Nanobody design against an Enterobacterales SGNH/GDSL hydrolase

The starting design was a 112-residue nanobody (VHH) that the model could not place reliably on its target, an SGNH/GDSL hydrolase family protein from Enterobacterales. None of these binders was made or assayed, and all structures and binding effects are predictions.

Target sequence: MIISLGTNDFVQYGSDEWLKYYSLVFQFIAEIQSENPLATIVWISPPHLKNPEHERYLIHTRHIIKHSAMLLNIHYLDINQPHILGTQWQSVIHNETVRTDDGIHITRKGGVRVIREVVKILNGQD

Starting nanobody: EVQLVESGGGLVQAGGSLRLSCVASGIILRTNAIAWYRQPPGNERDWVATIYQGRKLYADSVKGRFTVSRDNAKNTLYLQMNSLEPEDTATYYCWDIQNNIWGQGTLVTVSS

The predicted pose of the binder on its target:
């Protein structure tokens, strides 16, 4: 099972909404595992966004998702690595357009880079 | 009624140690994800450590100095704080992530 949620979840750190979000992410993973105890689950990290204000919120969103994934022993795939989508927002990597002009979405070619990493996890390859 | 109660805070000199306790009633800590957070004076709450079943996670700022543990018979979570520094001064809270329940906090003051 592949999860790619959280990119639009802009909750202020330390707010009541932030605390509720943390609880919901944790419960969501736990419910999936309860219903699918043999499934391999991969949560794909929110990509870097072009808007630095949104990016500042997403640091905390990624923290919640990563830590919930680690606690519940599912895979967290950080797609913001140099060989995938890069450590910062950029539209072109190695002559491929991986992000769209809206500064939010990834292209089909960006998606292929992400799916190759997911397939490695699903096949037991790191 | 569900409650989390922190205790064990106090004044300690830099380099010293404290052990904080979080006693739960109305819930069973063994089955829940429980975190320690701290709020330095005038600042937001910062994550410190989380325990779930046998898994423990720590913030980089406390790794190697703080240890979280649980006593299931006492329904109590502990935070052992060693090599305390003035920047560890904060009110420490335990938080039940799954039920979204906070304790009232216990103040730790580390003097230089």
């Amino acid at each position: 099972m592949i999860i790619s949620l959280g990119t639009n979840d802009f909750v202020q750190y330390g707010s009541d909404e932030w605390l509720k979000y943390y609880s919901l992410v944790f419960q969501f993973i736990a419910e999936i595992q309860s219903e699918n105890p043999l499934a391999t689950i991969v949560w794909i990290s929110p990509p870097h966004l072009k808007n630095p204000e949104h990016e500042r919120y997403l640091i905390h969103t990624r923290h919640i998702i990563k830590h919930s994934a680690m606690l519940l022993n599912i895979h967290y795939l950080d797609i913001n690595q140099p060989h995938i989508l890069g450590t910062q927002w950029q539209s072109v990597i190695h002559n491929e357009t991986v992000r769209t002009d809206d500064g939010i979405h990834i292209t089909r070619k960006g998606g292929v880079r992400v799916i190759r990493e997911v397939v490695k996890i699903l096949n037991g390859q790191d | 009624e569900v409650q989390l109660v922190e205790s064990g805070g106090g004044l300690v000199q830099a380099g010293g140690s404290l052990r904080l306790s979080c006693v739960a009633s109305g819930i069973i800590l063994r089955t829940n994800a429980i975190a320690w957070y701290r709020q330095p004076p005038g600042n937001e709450r910062d994550w410190v450590a989380t325990i779930y079943q046998g898994r423990k996670l720590y913030a980089d700022s406390v790794k190697g100095r703080f240890t979280v543990s649980r006593d299931n018979a006492k329904n109590t979570l502990y935070l052992q704080m060693n090599s305390l520094e003035p920047e560890d001064t904060a009110t420490y809270y335990c938080w039940d992530i799954q039920n979204n329940i906070w304790g009232q906090g216990t103040l730790v003051t580390v003097s230089s």

Residues are numbered sequentially along each chain, not by an antibody scheme. Every change was made to the binder, and each trial was built on and compared with the best design so far, called the baseline.

Trial 1 combined T50V/Y52L/L57Y in CDR2 with N100F in CDR3. Without a settled starting pose, the old residues had no assignable contacts. Predicted binding was weaker. The variant's placement was also uncertain, so contacts could not explain the loss.

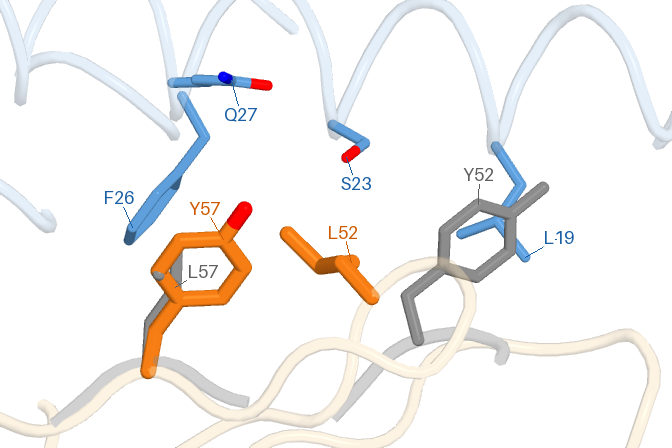
L57Y and Y52L near target L19, S23, F26 and Q27, with the old binder laid onto the new pose (old side chains gray, new ones orange, target residues blue). Here and below, any dashes link polar atoms that lie close in one sampled model; the text goes by what most predictions agree on, which may be fewer bonds.

Trial 2 made Y52I alone, exchanging an aromatic CDR2 residue with no known partners for a smaller, branched one. The change was predicted to be damaging. No dependable pose emerged, leaving it unclear what the tyrosine had offered that isoleucine could not.

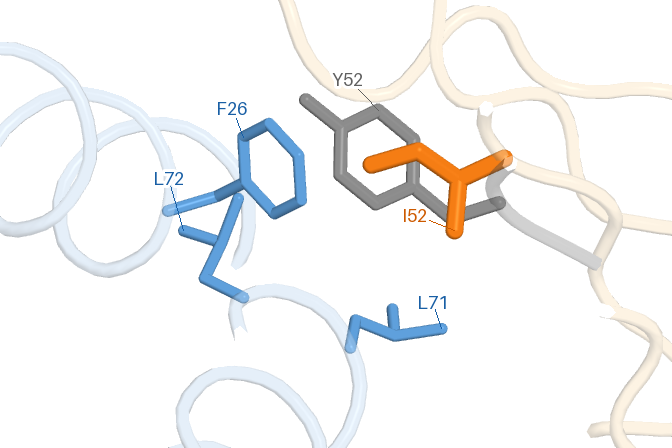
Y52I with target F26, L71 and L72.

In trial 3, T50L replaced a small polar CDR2 residue, its contacts likewise unknown, with a larger hydrophobic one. Predicted affinity decreased, and the starting design remained the baseline. The binder still lacked a clear position, so no structural cause could be given.

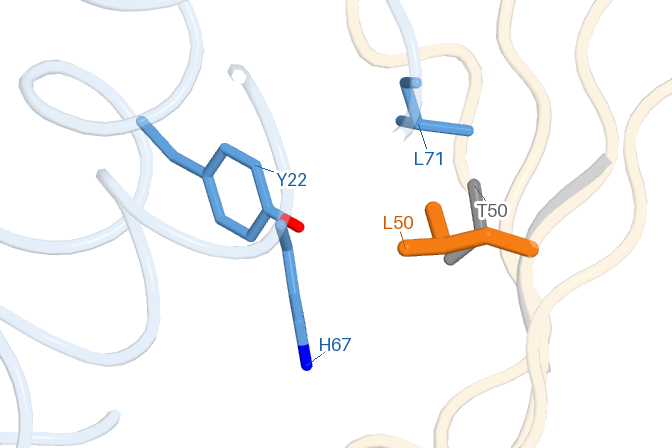
T50L with target Y22, H67 and L71.

Trial 4 introduced Y52R/I97L, in CDR2 and CDR3 respectively, where neither old residue had defined contacts. The modelled interface improved, and this design became the baseline. The nanobody now took up a definite pose, with R52 lying against target F26, L71 and L72. Binder L97 rested on target Y22 and F26, and its backbone hydrogen-bonded to target S23. Leucine branches farther from the backbone than isoleucine and may have fitted the aromatic patch more easily in this design, although this trial alone could not separate the two changes.

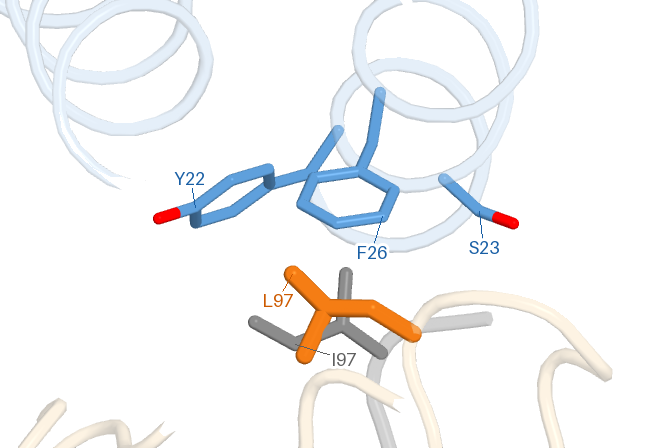
I97L with target Y22, S23 and F26.

Trial 5 restored the original tyrosine with R52Y, where arginine had touched target F26, L71 and L72. The change was predicted to be tolerated, with no clear gain, so the baseline kept R52. Tyrosine covered the same residues, and binder L97 gained packing against target S23. Because this variant differed from the start only by I97L, it pointed to the leucine as the source of the preceding gain.

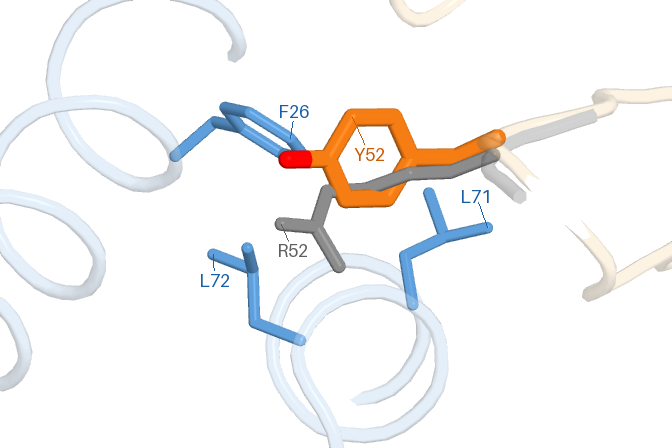
R52Y with target F26, L71 and L72.

Trial 6 tested T50I/R55N/L97Y/N100S. In CDR2, T50 and R55 had both touched target L71, and R55 had also contacted and hydrogen-bonded to target N73. In CDR3, L97 had engaged target Y22, S23 and F26, while N100 only grazed S23. Predicted affinity decreased sharply, and the pose became uncertain. A tyrosine at binder position 97 may have crowded the target's aromatic rings, but any of the changes could have contributed.

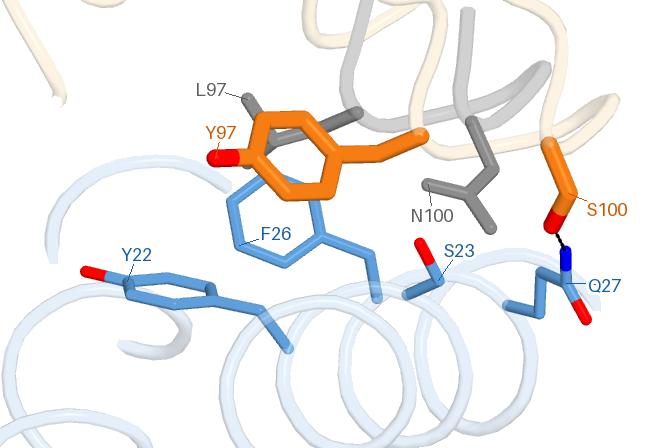
L97Y and N100S with target Y22, S23, F26 and Q27.

Trial 7 made N32H/R52F/R55N/L97F. Binder N32, in CDR1, had no lasting contact with the target. R52 had spanned target F26, L71 and L72, R55 had reached target L71 and N73, and L97 had sat on target Y22 and F26. By the model, the variant was less likely to bind. It could not be placed reliably, and the cause was unresolved, though adding rings near a hydrophobic surface was evidently no guarantee of a fit.

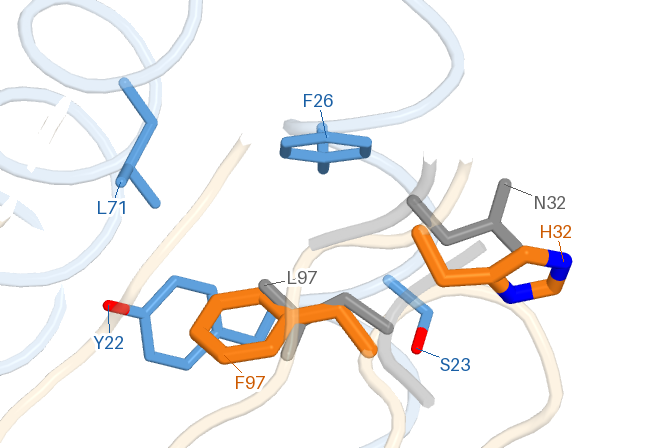
L97F and N32H with target Y22, S23, F26 and L71.

Trial 8 applied T50Q/R52S/R55P/L97F. The old CDR2 residues had all met target L71, and L97 had lain against target Y22 and F26. The modelled interface deteriorated severely, leaving no trustworthy pose. Serine and proline lack the reach of arginine, and proline also restricts the backbone, so the loop may have lost its hold around target L71. The effects of the other changes could not be separated from this.

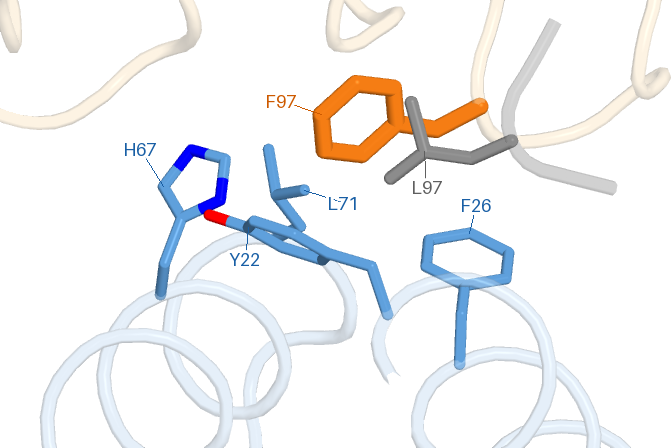
L97F with target Y22, F26, H67 and L71.

Trial 9 lengthened a CDR3 amide side chain by one methylene group with N100Q. The asparagine had made only glancing contact with target S23. Predicted binding was stronger, and Q100 was carried forward. The glutamine packed against target S23 and hydrogen-bonded to the backbone of target L19. Elsewhere, binder D46 gained a hydrogen bond to target Y13 and binder L97 gained packing with target S23, while the backbone of binder Q98 lost its hydrogen bond to target Q27. The extra length probably let the amide reach a helix that asparagine had only brushed.

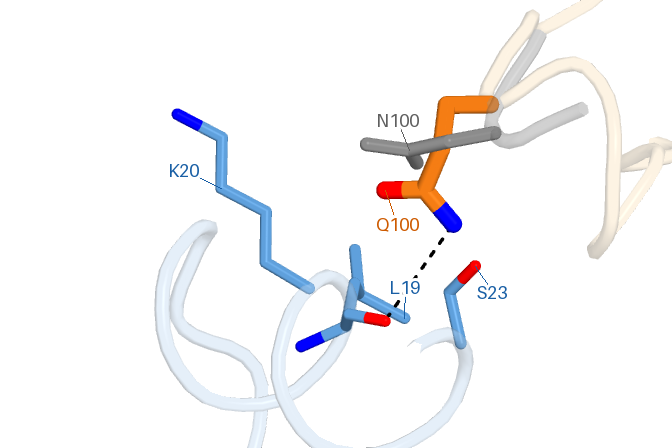
N100Q with target L19, K20 and S23.

Trial 10 was L57R/Q100H. Binder L57, in CDR2, had nestled against target H67, M70 and L71, and Q100 had contacted target L19 and S23. The pair was predicted to be highly damaging, and the binder no longer held a clear pose. Plausibly, arginine brought a charge onto a largely nonpolar patch, histidine could not reproduce the glutamine's reach, or both.

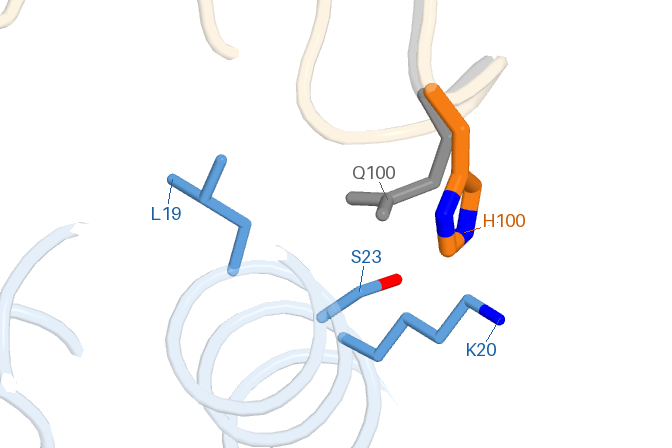
Q100H with target L19, K20 and S23, the variant laid onto the earlier design's pose.

Trial 11 repeated R52Y, now alongside Q100. In this baseline the arginine touched target F26, L71 and L72 and also hydrogen-bonded to the L71 backbone. Predicted affinity was essentially unchanged, and R52 stayed. Tyrosine kept the packing without that hydrogen bond, while binder D46 lost its bond to target Y13 and binder Q98 its contact with target F26. Covering the hydrophobic patch seemed to matter more than charge at this position, and either a tyrosine ring or arginine's long stem could do it.

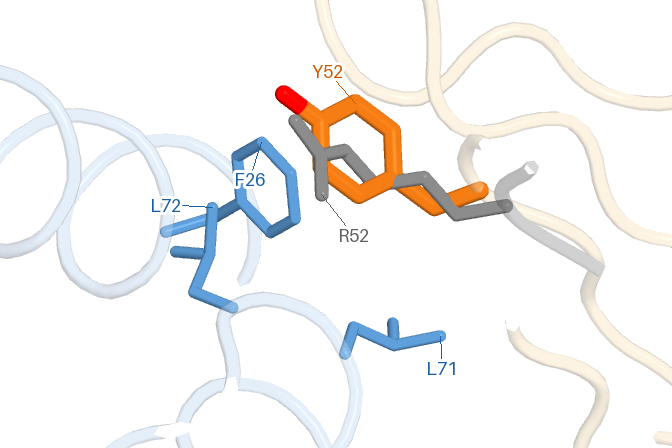
R52Y beside target F26, L71 and L72.

Trial 12 made R52T/Q98D. Both old residues had leaned on target F26, with R52 extending to target L71 and L72. Predicted binding was much weaker, and the model found no convincing placement. The shorter side chains may have left target F26 uncovered, and aspartate would have put a negative charge beside its nonpolar ring.

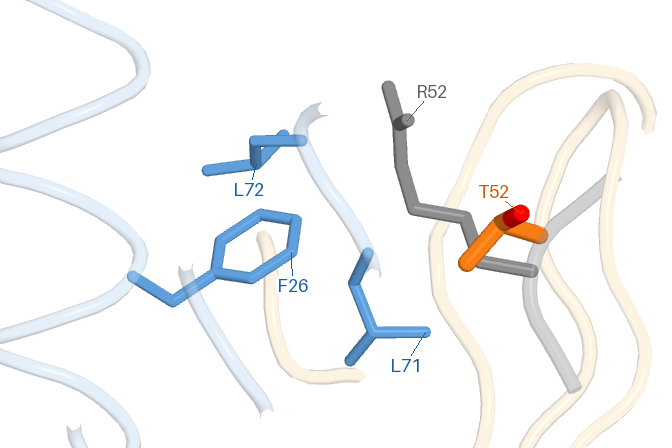
R52T with target F26, L71 and L72.

Trial 13 combined T50S/R52K/W95L/L97F. In CDR2, T50 had touched target L71, and R52 target F26, L71 and L72. In CDR3, W95 had rested on target L19, and L97 on target Y22, S23 and F26. Predicted affinity decreased, although a defined pose survived.

Binder S50 kept target L71 and gained packing and a hydrogen bond with target H67, while K52 lost target F26 and the bond to the L71 backbone. L95 still met target L19, and F97 reached target H67 but gave up packing against target S23. In the framework, hydrogen bonding to target Y13 shifted from binder D46 and W47 to the R45 backbone, and in CDR2, L57 lost target H67. The combination appeared to have reseated the binder, with the new contacts failing to make up for those lost.

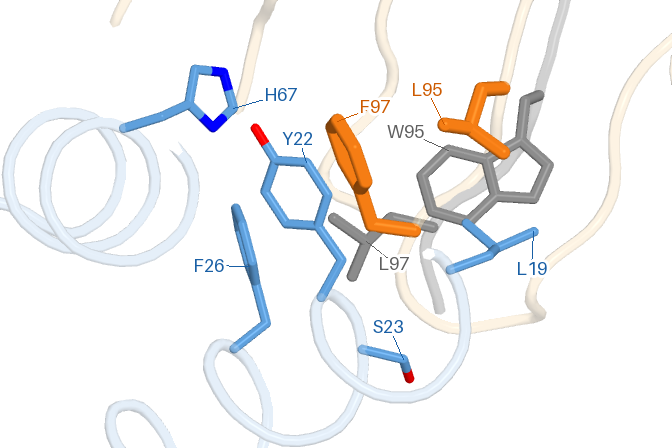
L97F and W95L with target L19, Y22, S23, F26 and H67.

Trial 14 introduced A33Y/T50I/R55F/W95I. Binder A33, in CDR1, had sat against target F26, T50 against target L71, R55 against target L71 and N73, and W95 against target L19. The model made this variant far less likely to bind and gave it no reliable pose. Since alanine already reached the target, there may have been no room for tyrosine, though that change was not tested alone.

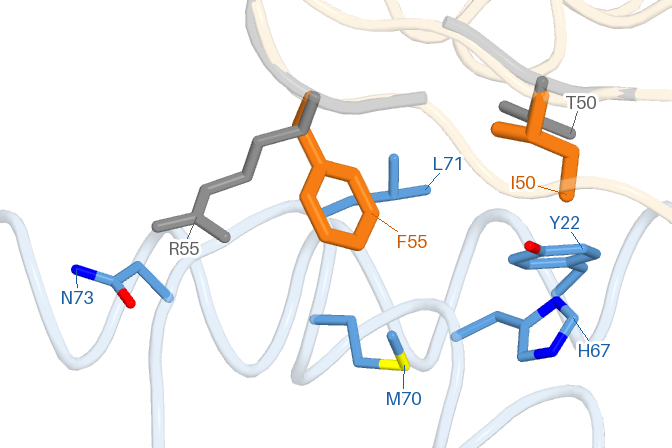
R55F and T50I with target Y22, H67, M70, L71 and N73, the variant laid onto the earlier design's pose.

Trial 15 tested R52Y/R55N/K56I/L97I. Binder R52 had covered target F26, L71 and L72 and bonded to the L71 backbone, and R55 had lain against target L71 and N73. K56, also in CDR2, had no persistent partner, and L97 had engaged target Y22, S23 and F26. The set was predicted to be advantageous and became the baseline.

Binder N55 touched target L71 and hydrogen-bonded to both its backbone and target N73. Y52 and I97 preserved their predecessors' packing, I56 made no steady contact, and Q100 lost its bond to the target L19 backbone. The short amide of N55 may have helped by taking over the backbone bond that R52 had supplied. It could not be given sole credit, however, and it had also appeared in the losing trials 6 and 7, both with an aromatic residue at binder position 97.

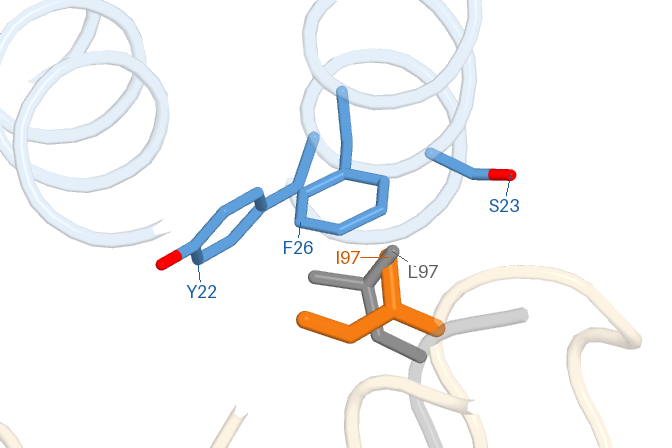
L97I with target Y22, S23 and F26.

Trial 16 made N55F/L57V/W95K/I97H. Binder N55 had bonded to target L71 and N73, L57 had touched target H67, M70 and L71, W95 had covered target L19, and I97 had met target Y22, S23 and F26. The modelled interface deteriorated greatly, and the binder's position became uncertain. Phenylalanine cannot form asparagine's side-chain hydrogen bonds, valine has less reach than leucine, and lysine and histidine put polar groups at hydrophobic contacts, so several losses probably added up.

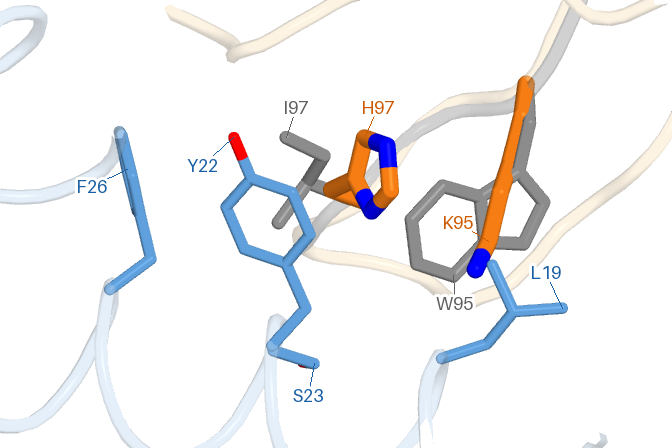
I97H and W95K with target L19, Y22, S23 and F26, the variant laid onto the earlier design's pose.

The best design overall came from trial 15. With positions 52 and 97 back at their original residues, it differed from the start by R55N/K56I/N100Q. Its predicted binding was far stronger than that of the start, although the model was only moderately confident of the interface.

Final nanobody: EVQLVESGGGLVQAGGSLRLSCVASGIILRTNAIAWYRQPPGNERDWVATIYQGNILYADSVKGRFTVSRDNAKNTLYLQMNSLEPEDTATYYCWDIQNQIWGQGTLVTVSS

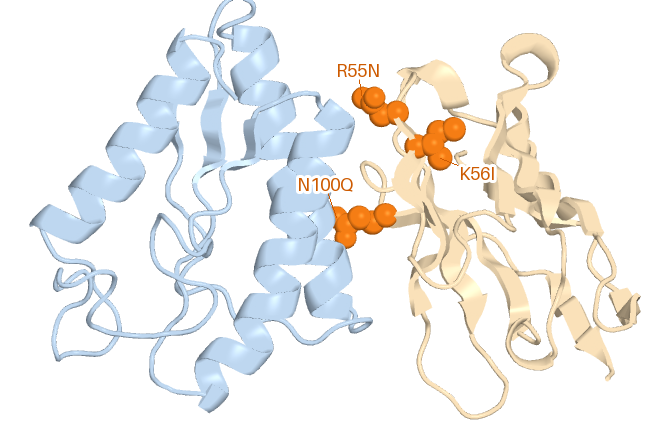
The whole final complex, with the target in pale blue, the binder in pale orange and side chains that differ from the start as orange spheres.

The predictions favored a binder that covered the target's helical surface at L19, Y22, F26 and L71 and made hydrogen bonds around its edge. The framework carried part of this interface. Binder Y37, R45 and W102 joined CDR3 W95 around target L19, R45 formed a salt bridge with target D16, and D46 and W47 bonded to target Y13, with W47 also lying against target H63 and H67. These framework residues were never varied.

In the binder's loops, the predictions favored tyrosine or arginine at 52 and a branched aliphatic residue at 97, where leucine helped the starting sequence but isoleucine served in the final one. They favored the reach of glutamine at 100 and, less certainly, a hydrogen-bonding asparagine at 55, while the role of I56 was unexplained. The best design also kept small residues at A33 and T50, hydrophobic ones at L57 and W95, and a neutral Q98. The clearest changes to avoid were T50L and Y52I, each predicted to be damaging alone. Rings at 97, short side chains at 52, bulk at 33 and charges at 57, 95 or 98 also went with weaker predicted binding, but were seen only in combination with other changes.